Q: Which surface of the target does the binder cover? The target is an HD domain-containing protein from Telluribacter, possibly just one domain of it.

Target: MEVLEKIRQYAEEAHGEQKRKYSNQPYIVHPVAVMKLCKEYTEQVAVLAAALLHDVLEDTPVTHHQLREYLQSVMDRPVAETTYRLVKDLTDEFTKENYPHLNRKKRRRREAERLGKADPMAQTVKYADLIDNCLDIVRHDKQFGKVFVNESTTLLEHMKGGDQRLYQRALEAVAESKRILKEYYDRQAASNS

Starting minibinder: MTARERVALSWALFRAYVEAQRRRGVTDSDPDEYGSGISSSREYRRLLADYKRAAEKYERERQ

A model of the two together, with the target as the first chain:
Amino acid sequence: MEVLEKIRQYAEEAHGEQKRKYSNQPYIVHPVAVMKLCKEYTEQVAVLAAALLHDVLEDTPVTHHQLREYLQSVMDRPVAETTYRLVKDLTDEFTKENYPHLNRKKRRRREAERLGKADPMAQTVKYADLIDNCLDIVRHDKQFGKVFVNESTTLLEHMKGGDQRLYQRALEAVAESKRILKEYYDRQAASNS
Amino acid sequence: MTARERVALSWALFRAYVEAQRRRGVTDSDPDEYGSGISSSREYRRLLADYKRAAEKYERERQ
């Protein structure tokens, strides 16, 4: 069984019954989309594996120790360690659970600063993550869409070290999201006048 | 309470919450938690974090 297929199955099992909010599809659809987008720009197995696993530490009971053991069981040790480090970089540190006295704005700013110093390979995955989430959120939830677009803009201001072609594509996705939101709210204002 | 006991307790609380939500058919309604998991609630994330802290501590102490 191909290593990326083994990792996809592990991620799917870890996410379990989790669903995407707006489509009710199995959550695995998102990490697979992120991996496929990264694959247009790189063949590095650690990047593609990290894309598949990037929400596992965030959203599932899988521990850091369990993930490291798993990766070592399916990959050569140097690749497994790189993959683990990328997944760790992609896991939020400044969460409400860890910093309950910081508001979301402060927590997201600190995440942007942290990710700006992260490995360029992790930034590449994050660009793909933003692309896949940004339009989905904006099309289905206009109010949270404004928040997400603003946070994505800040992230992209800090994360300039990843794959430059994918970076440009992420900038374009945010710009398209802003246009969609502006058109929606302009129509709302015209209807209310 | 021992580290092992904390793991068992936190896991039981997490699983009980998840099963209760499943029986009620409740979907995630907390928009603040959309970012990484769309089916998550604030309580889900809190109980999960409690479990993971306990489990990771236990794993460190065994090494």
């Amino acid at each position: 069984m191909e290593v990326l297929e083994k990792i996809r199955q592990y991620a799917e099992e870890a996410h379990g019954e989790q669903k995407r909010k707006y489509s009710n599809q199995p959550y695995i659809v998102h990490p697979v989309a992120v991996m496929k987008l990264c694959k247009e720009y790189t063949e590095q197995v650690a990047v593609l594996a990290a894309a598949l696993l990037h929400d596992v530490l965030e959203d599932t009971p899988v521990t850091h120790h369990q993930l490291r053991e798993y990766l070592q069981s399916v990959m050569d040790r140097p690749v497994a360690e790189t993959t683990y480090r990328l997944v760790k970089d992609l896991t939020d540190e400044f969460t409400k659970e860890n910093y309950p006295h910081l508001n979301r704005k402060k927590r997201r700013r600190r995440e942007a600063e942290r990710l700006g110093k992260a490995d360029p390979m992790a930034q590449t995955v994050k660009y793909a993550d933003l692309i896949d989430n940004c339009l989905d959120i904006v099309r289905h939830d206009k109010q949270f869409g404004k928040v997400f677009v603003n946070e994505s803009t800040t992230l992209l201001e800090h994360m300039k070290g990843g794959d430059q072609r994918l970076y440009q594509r992420a900038l374009e996705a945010v710009a398209e999201s802003k246009r969609i939101l502006k058109e929606y709210y302009d129509r709302q204002a015209a209807s209310n006048s | 309470m021992t580290a092992r006991e904390r793991v068992a307790l936190s896991w039981a609380l997490f699983r009980a919450y998840v099963e209760a939500q499943r029986r009620r058919g409740v979907t995630d309604s907390d928009p603040d938690e959309y970012g990484s998991g769309i089916s998550s609630s604030r309580e889900y994330r809190r109980l999960l974090a409690d479990y993971k802290r306990a489990a990771e501590k236990y794993e460190r102490e065994r090494q």

A: It mainly covers the target's loop from L57 to T63, with nearby E97. The binder has two helices joined by a loop, and its W11, F14, L48 and Y51 gather around target P61. The structures and every effect on binding described here come from computation, not from measurement.

Q: Each step mutates the parent sequence, the best design so far. What comes of Y34F, I38W and R42Y in and beside the binder's loop, together with Y51W in its second helix?

A: The combination is predicted to impair binding and is dropped. In the parent, Y34 touches target F144, I38 grazes Q18, K19 and K21, R42 sits near the similarly charged K96, and Y51 rests on P61. The variant cannot be placed reliably. Added bulk may be responsible, but no single mutation can be blamed.

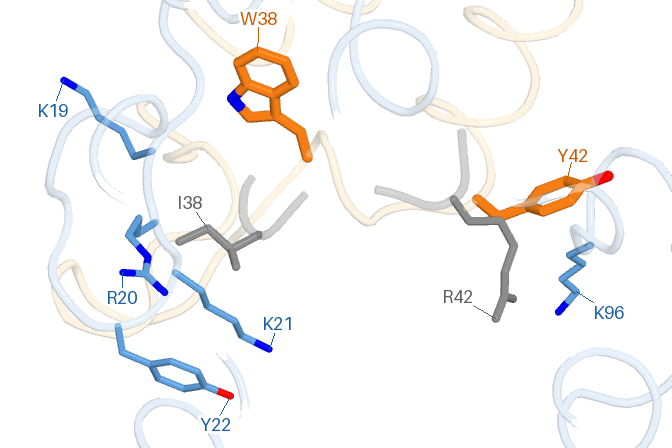
I38W and R42Y are overlaid on the parent's pose near target K19 to Y22 and K96, with old side chains gray, new ones orange and target residues blue. Dashes in these pictures mark polar contacts in a single prediction; a bond that most other predictions lack is treated as absent in the text.

Q: What about A49R, in the second helix?

A: Predicted binding is about the same. The arginine keeps alanine's contact with target E97 and adds a hydrogen bond to its backbone, while binder R53 gains one to target N98. These bring no clear benefit, so the parent stays.

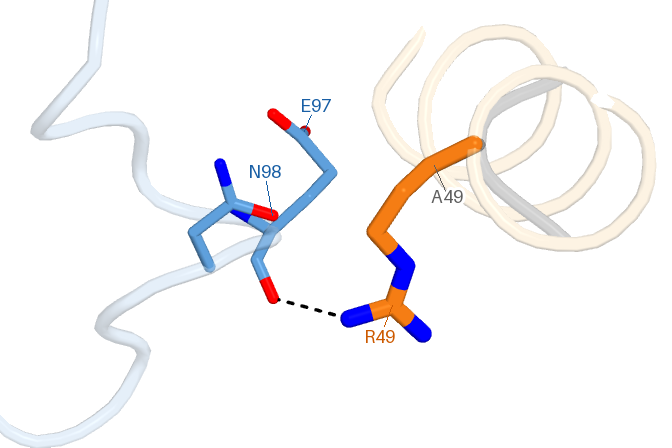
A49R is shown with target E97 and N98.

Q: And K52G, in the same helix?

A: This is a poorer predicted binder. K52 lies against target P61 and hydrogen-bonds to the backbone of L57, T60 and V62. Glycine has no side chain to do either, which probably explains why no dependable binding arrangement emerges. Lysine stays.

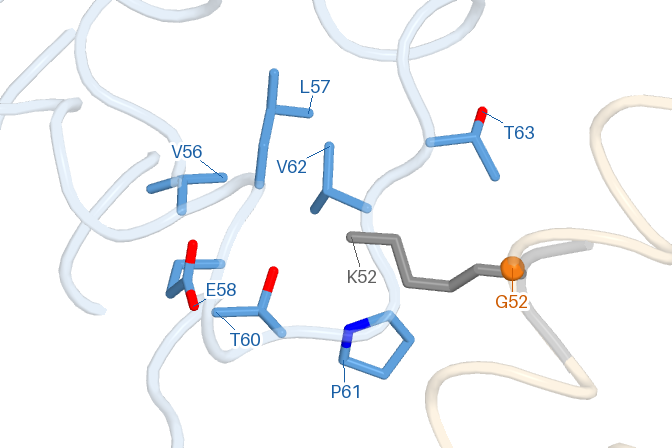
K52G is overlaid on the parent's pose beside target V56 to E58 and T60 to T63.

Q: What does I38P do in the binder's loop?

A: It is predicted to improve binding greatly. Where isoleucine only skimmed the target, proline nestles against Q18, Y27 and D59. Binder Y44 also gains a hydrogen bond to Q18, although binder R22 loses its salt bridge with E17. The compact, rigid ring plausibly both fits this spot and steadies the loop. I38P joins the parent sequence.

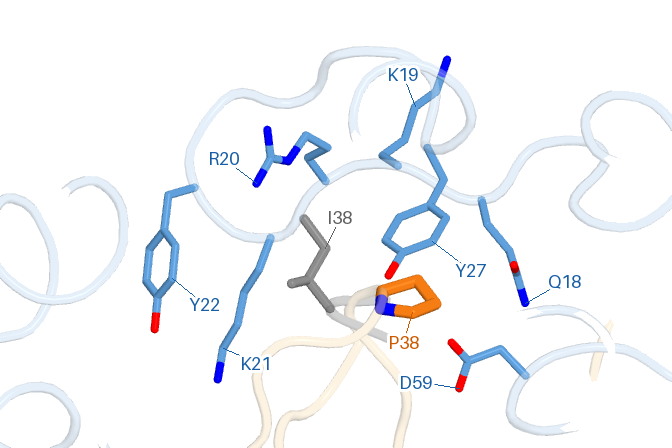
I38P is shown with target Q18 to Y22, Y27 and D59.

Q: How does A49R fare on this new parent?

A: Predicted binding is weaker, so alanine stays. Arginine touches target E97, as alanine does, but this time forms no hydrogen bond. Elsewhere, binder E33 loses its salt bridge with target R104. The same mutation can evidently behave differently in a different background.

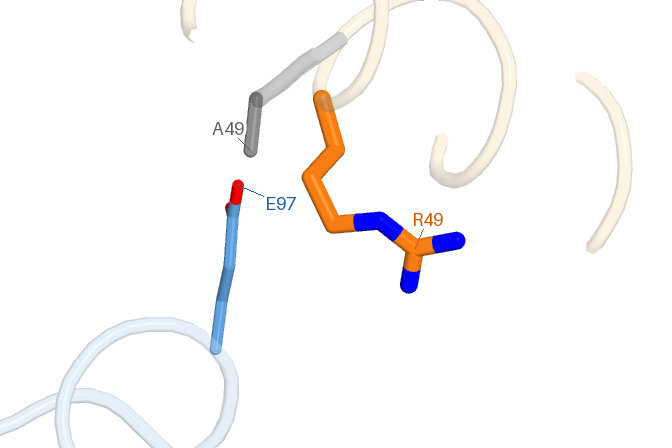
A49R is shown beside target E97.

Q: What happens with E33A, in the loop?

A: Predicted binding hardly changes, and the parent stands. E33 touches target K96 and forms salt bridges with R104 and R107, whereas alanine makes only glancing contacts. Neighboring loop residues rearrange their contacts and may compensate. Those salt bridges seem dispensable, so losing one is a doubtful explanation for the previous step.

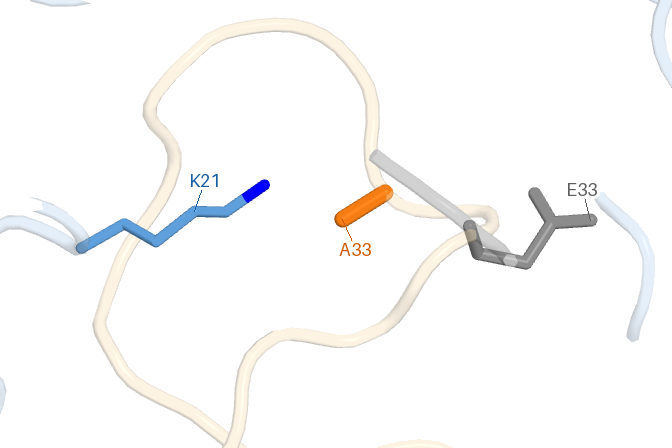
E33A is shown near target K21, with the old binder overlaid on the new pose.

Q: And R45E, in the second helix?

A: It is predicted to impair binding severely and is discarded. In the parent, R45 forms a salt bridge with target E97. Glutamate puts a negative charge against an acidic patch, probably turning attraction into repulsion, and the binder finds no convincing position.

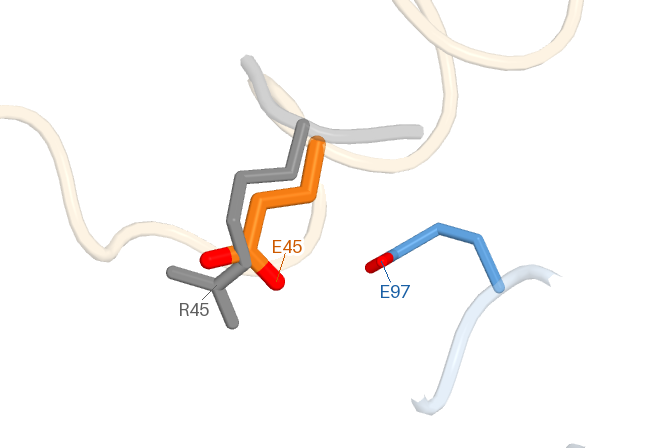
R45E is overlaid on the parent's pose beside target E97.

Q: What follows from combining S10F in the first helix, E33V in the loop, and A49R and E59W in the second helix?

A: The result is a better predicted binder, and all four are carried forward. F10 reaches target V62 and Q66, where serine had no lasting contact. V33 gives up glutamate's salt bridges, and R49 adds a hydrogen bond to the backbone of E97. W59 lies against H65 without glutamate's hydrogen bond to T63.

The binder also shifts, bringing its A3 against target Y10 and its R4 into a salt bridge with E13, while its Y34 and S36 lose contacts. Broader engagement of the first helix may help, but no one mutation can take the credit.

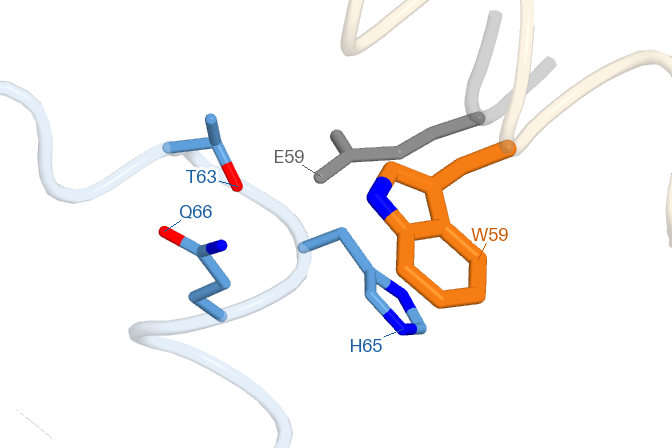
E59W is shown with target T63, H65 and Q66.

Q: What is the effect of V7K, in the first helix?

A: Predicted binding is much weaker, and no reliable placement remains. V7 fits against Y10, E13 and A14 on a target helix. A long, charged lysine probably cannot fill that snug spot as a small hydrophobic side chain does, even with E13 nearby. Valine is retained.

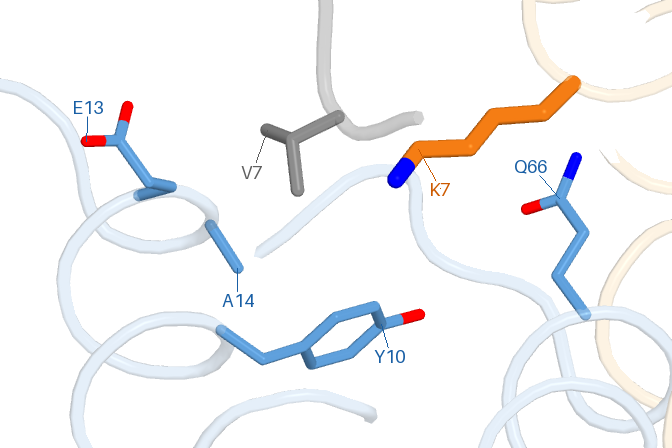
V7K is overlaid on the parent's pose among target Y10, E13, A14 and Q66.

Q: And R53S, in the second helix?

A: It leaves predicted binding essentially level. Serine loses arginine's hydrogen bond to target N98, and binder R4's salt bridge with E13 also disappears. Neither seems essential, though the parent keeps R53.

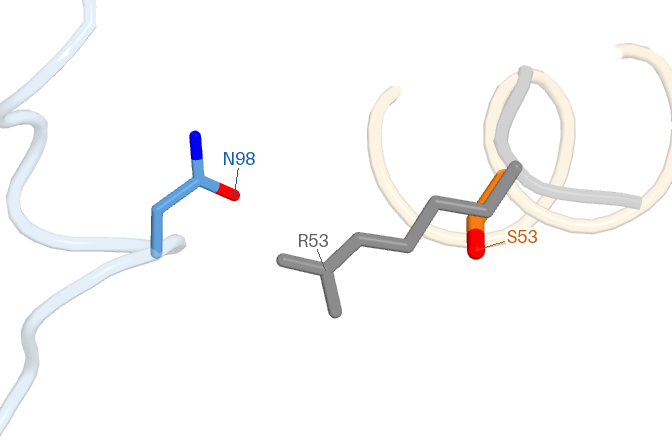
R53S is shown with target N98.

Q: What about F14Y, P38S, R49L and K52Q together, spanning both helices and the loop?

A: This is a far poorer predicted binder, with no trustworthy complex, and it is set aside. The mutations alter F14's ring against target P61, P38's fit against H15, Q18 and D59, R49's hydrogen bond to E97, and K52's hold on the target's backbone. Earlier steps make the losses of P38 and K52 plausible causes, but the effects cannot be separated.

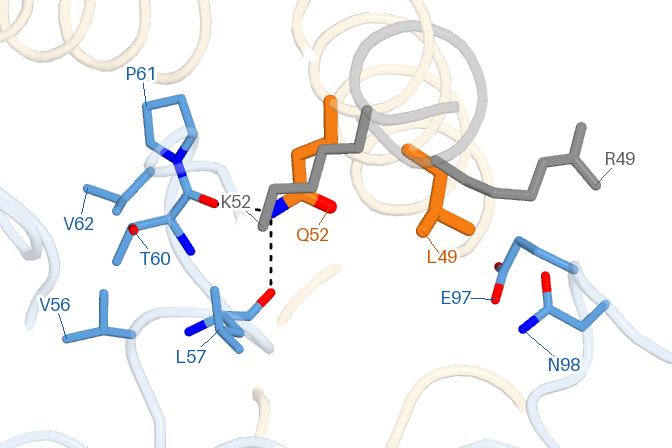
K52Q and R49L are shown with target V56, L57, T60 to V62, E97 and N98.

Q: What does F14H do alone, in the first helix?

A: Predicted binding becomes much weaker, so phenylalanine stays. F14 presents a nonpolar face to target P61, a favorable pairing for an aromatic ring and a proline. Histidine is smaller and more polar, and probably covers it less well. The variant has no well-defined docking position.

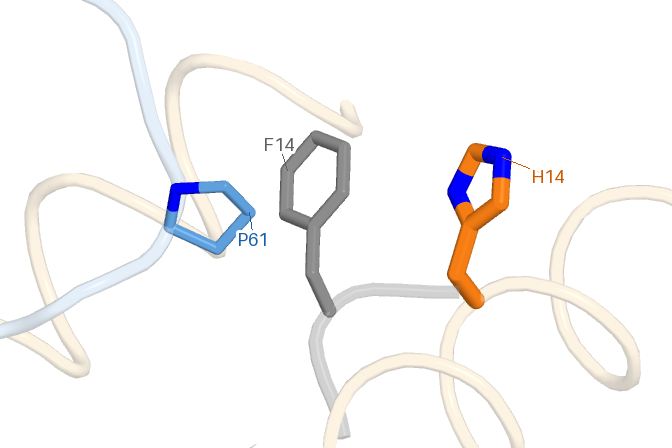
F14H is overlaid on the parent's pose beside target P61.

Q: And K52E, in the second helix?

A: It is predicted to impair binding sharply, leaving no credible complex. Lysine's positive tip donates hydrogen bonds to the backbone carbonyls of target L57, T60 and V62. Glutamate cannot donate them and would likely be repelled. Like glycine, it lacks what this site appears to need, and K52 remains.

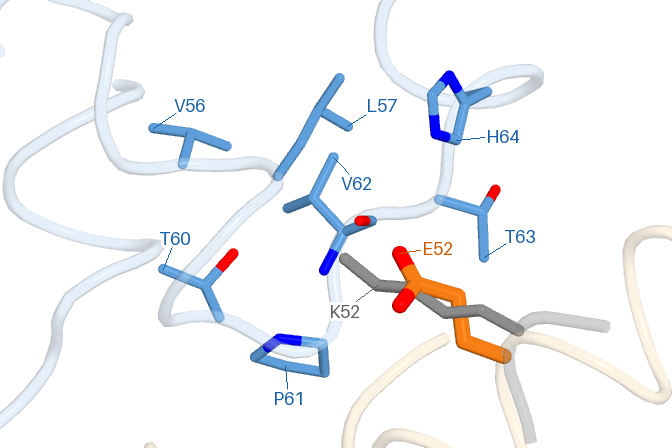
K52E is shown with target V56, L57 and T60 to H64.

Q: What comes of R6Q, in the first helix?

A: Predicted binding is stronger, and R6Q enters the parent sequence. Arginine only brushes target Y70 and S73, and glutamine only brushes Y10 and Y70. A shorter, neutral side chain may suit this edge, but the contacts do not explain the gain.

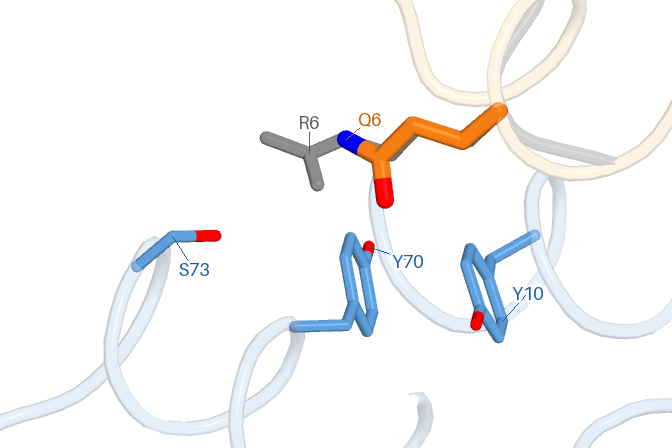
R6Q is shown with target Y10, Y70 and S73.

Q: What if W59E restores the binder's original glutamate?

A: There is no appreciable change in predicted binding. Tryptophan lies against target H65 and hydrogen-bonds to it. Glutamate touches both H65 and T63 and hydrogen-bonds to T63 instead. Either seems to serve, so W59 is not needed to sustain the earlier combination's gain, although the parent keeps it.

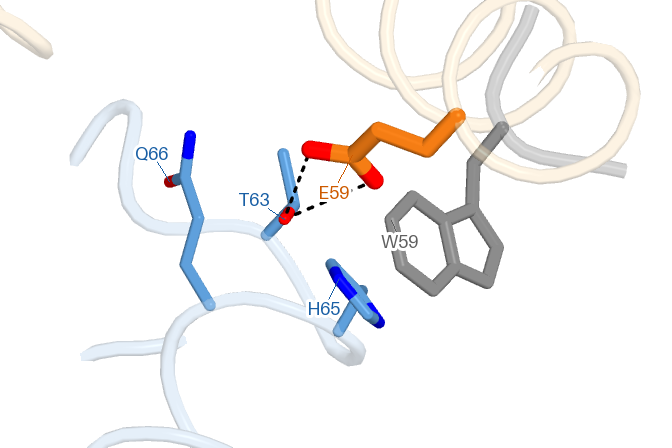
W59E is shown with target T63, H65 and Q66.

Q: And A16R, in the first helix?

A: Predicted binding is much as before, and the mutation is not adopted. Neither residue makes lasting contact with the target, which probably explains the tolerance. Binder R45 loses a hydrogen bond to the backbone of target E58 without evident cost.

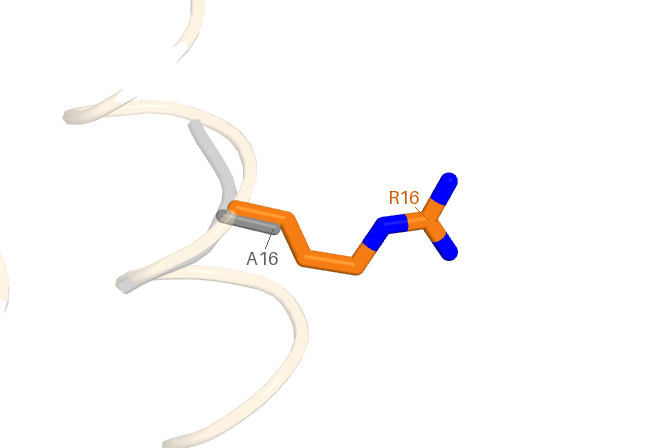
A16R is shown with no target residue close enough to draw.

Q: How does S29D fare, in the loop?

A: It gives a much poorer predicted binder and is rejected. Neither serine nor aspartate holds a contact with the target, yet the binder shifts. Its V7 leaves target Y10 and E13 for P61, and its R4 loses contact with E13. Aspartate may change the loop's preferred shape, but local contacts offer no direct explanation.

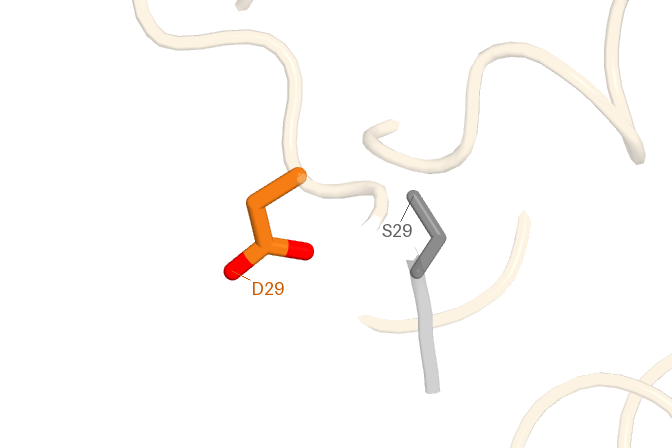
S29D is shown with the old binder overlaid on the new pose and no target residue close enough to draw.

Q: What about R4K, in the first helix?

A: Predicted binding is virtually unchanged, so R4 stays. Lysine preserves the contact with target E13 but not the salt bridge, again suggesting that this charge pair matters little.

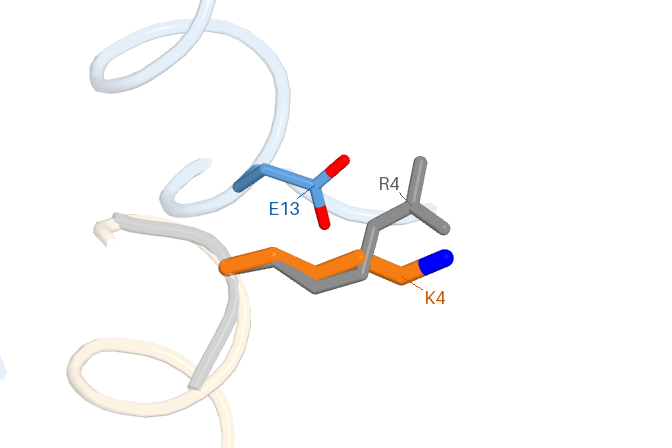
R4K is shown with target E13.

Q: Which design is best overall?

A: It carries R6Q, S10F, E33V, I38P, A49R and E59W. It is a far better predicted binder than the start, with a confidently modelled interface.

Final sequence: MTAREQVALFWALFRAYVEAQRRRGVTDSDPDVYGSGPSSSREYRRLLRDYKRAAEKYWRERQ

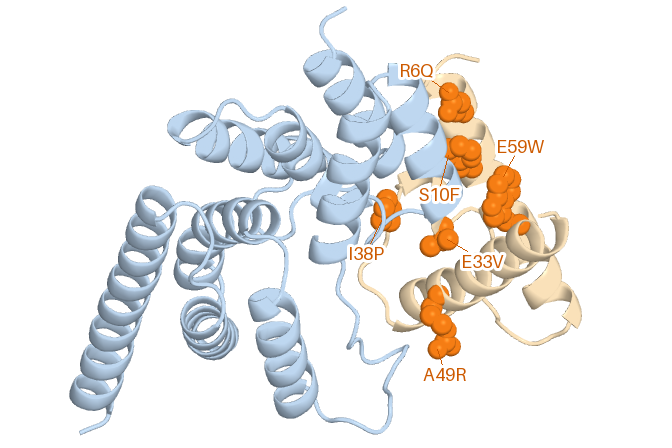
The final complex shows the target in pale blue, the binder in pale orange and the side chains that differ from the start as orange spheres.

Q: What does this target want from a binder?

A: The predictions favor nonpolar cover for target P61, supplied by binder F14 alongside W11, L48 and Y51, although only F14 is varied alone. They favor lysine at binder position 52 to bond with the backbone of target L57, T60 and V62, and a positive R45 facing D59 and E97. Binder position 38 suits proline against target Q18 and D59, and position 7 suits a small hydrophobic residue against Y10, E13 and A14.

At the binder's margins, glutamine is preferred to arginine at 6, positions 4, 16, 33, 53 and 59 tolerate the alternatives tried, and the effect of arginine at 49 depends on its background. The predictions argue against acidic residues at 45 or 52, glycine at 52, lysine at 7, histidine at 14, and aspartate at 29, even though that loop position makes no lasting contact with the target.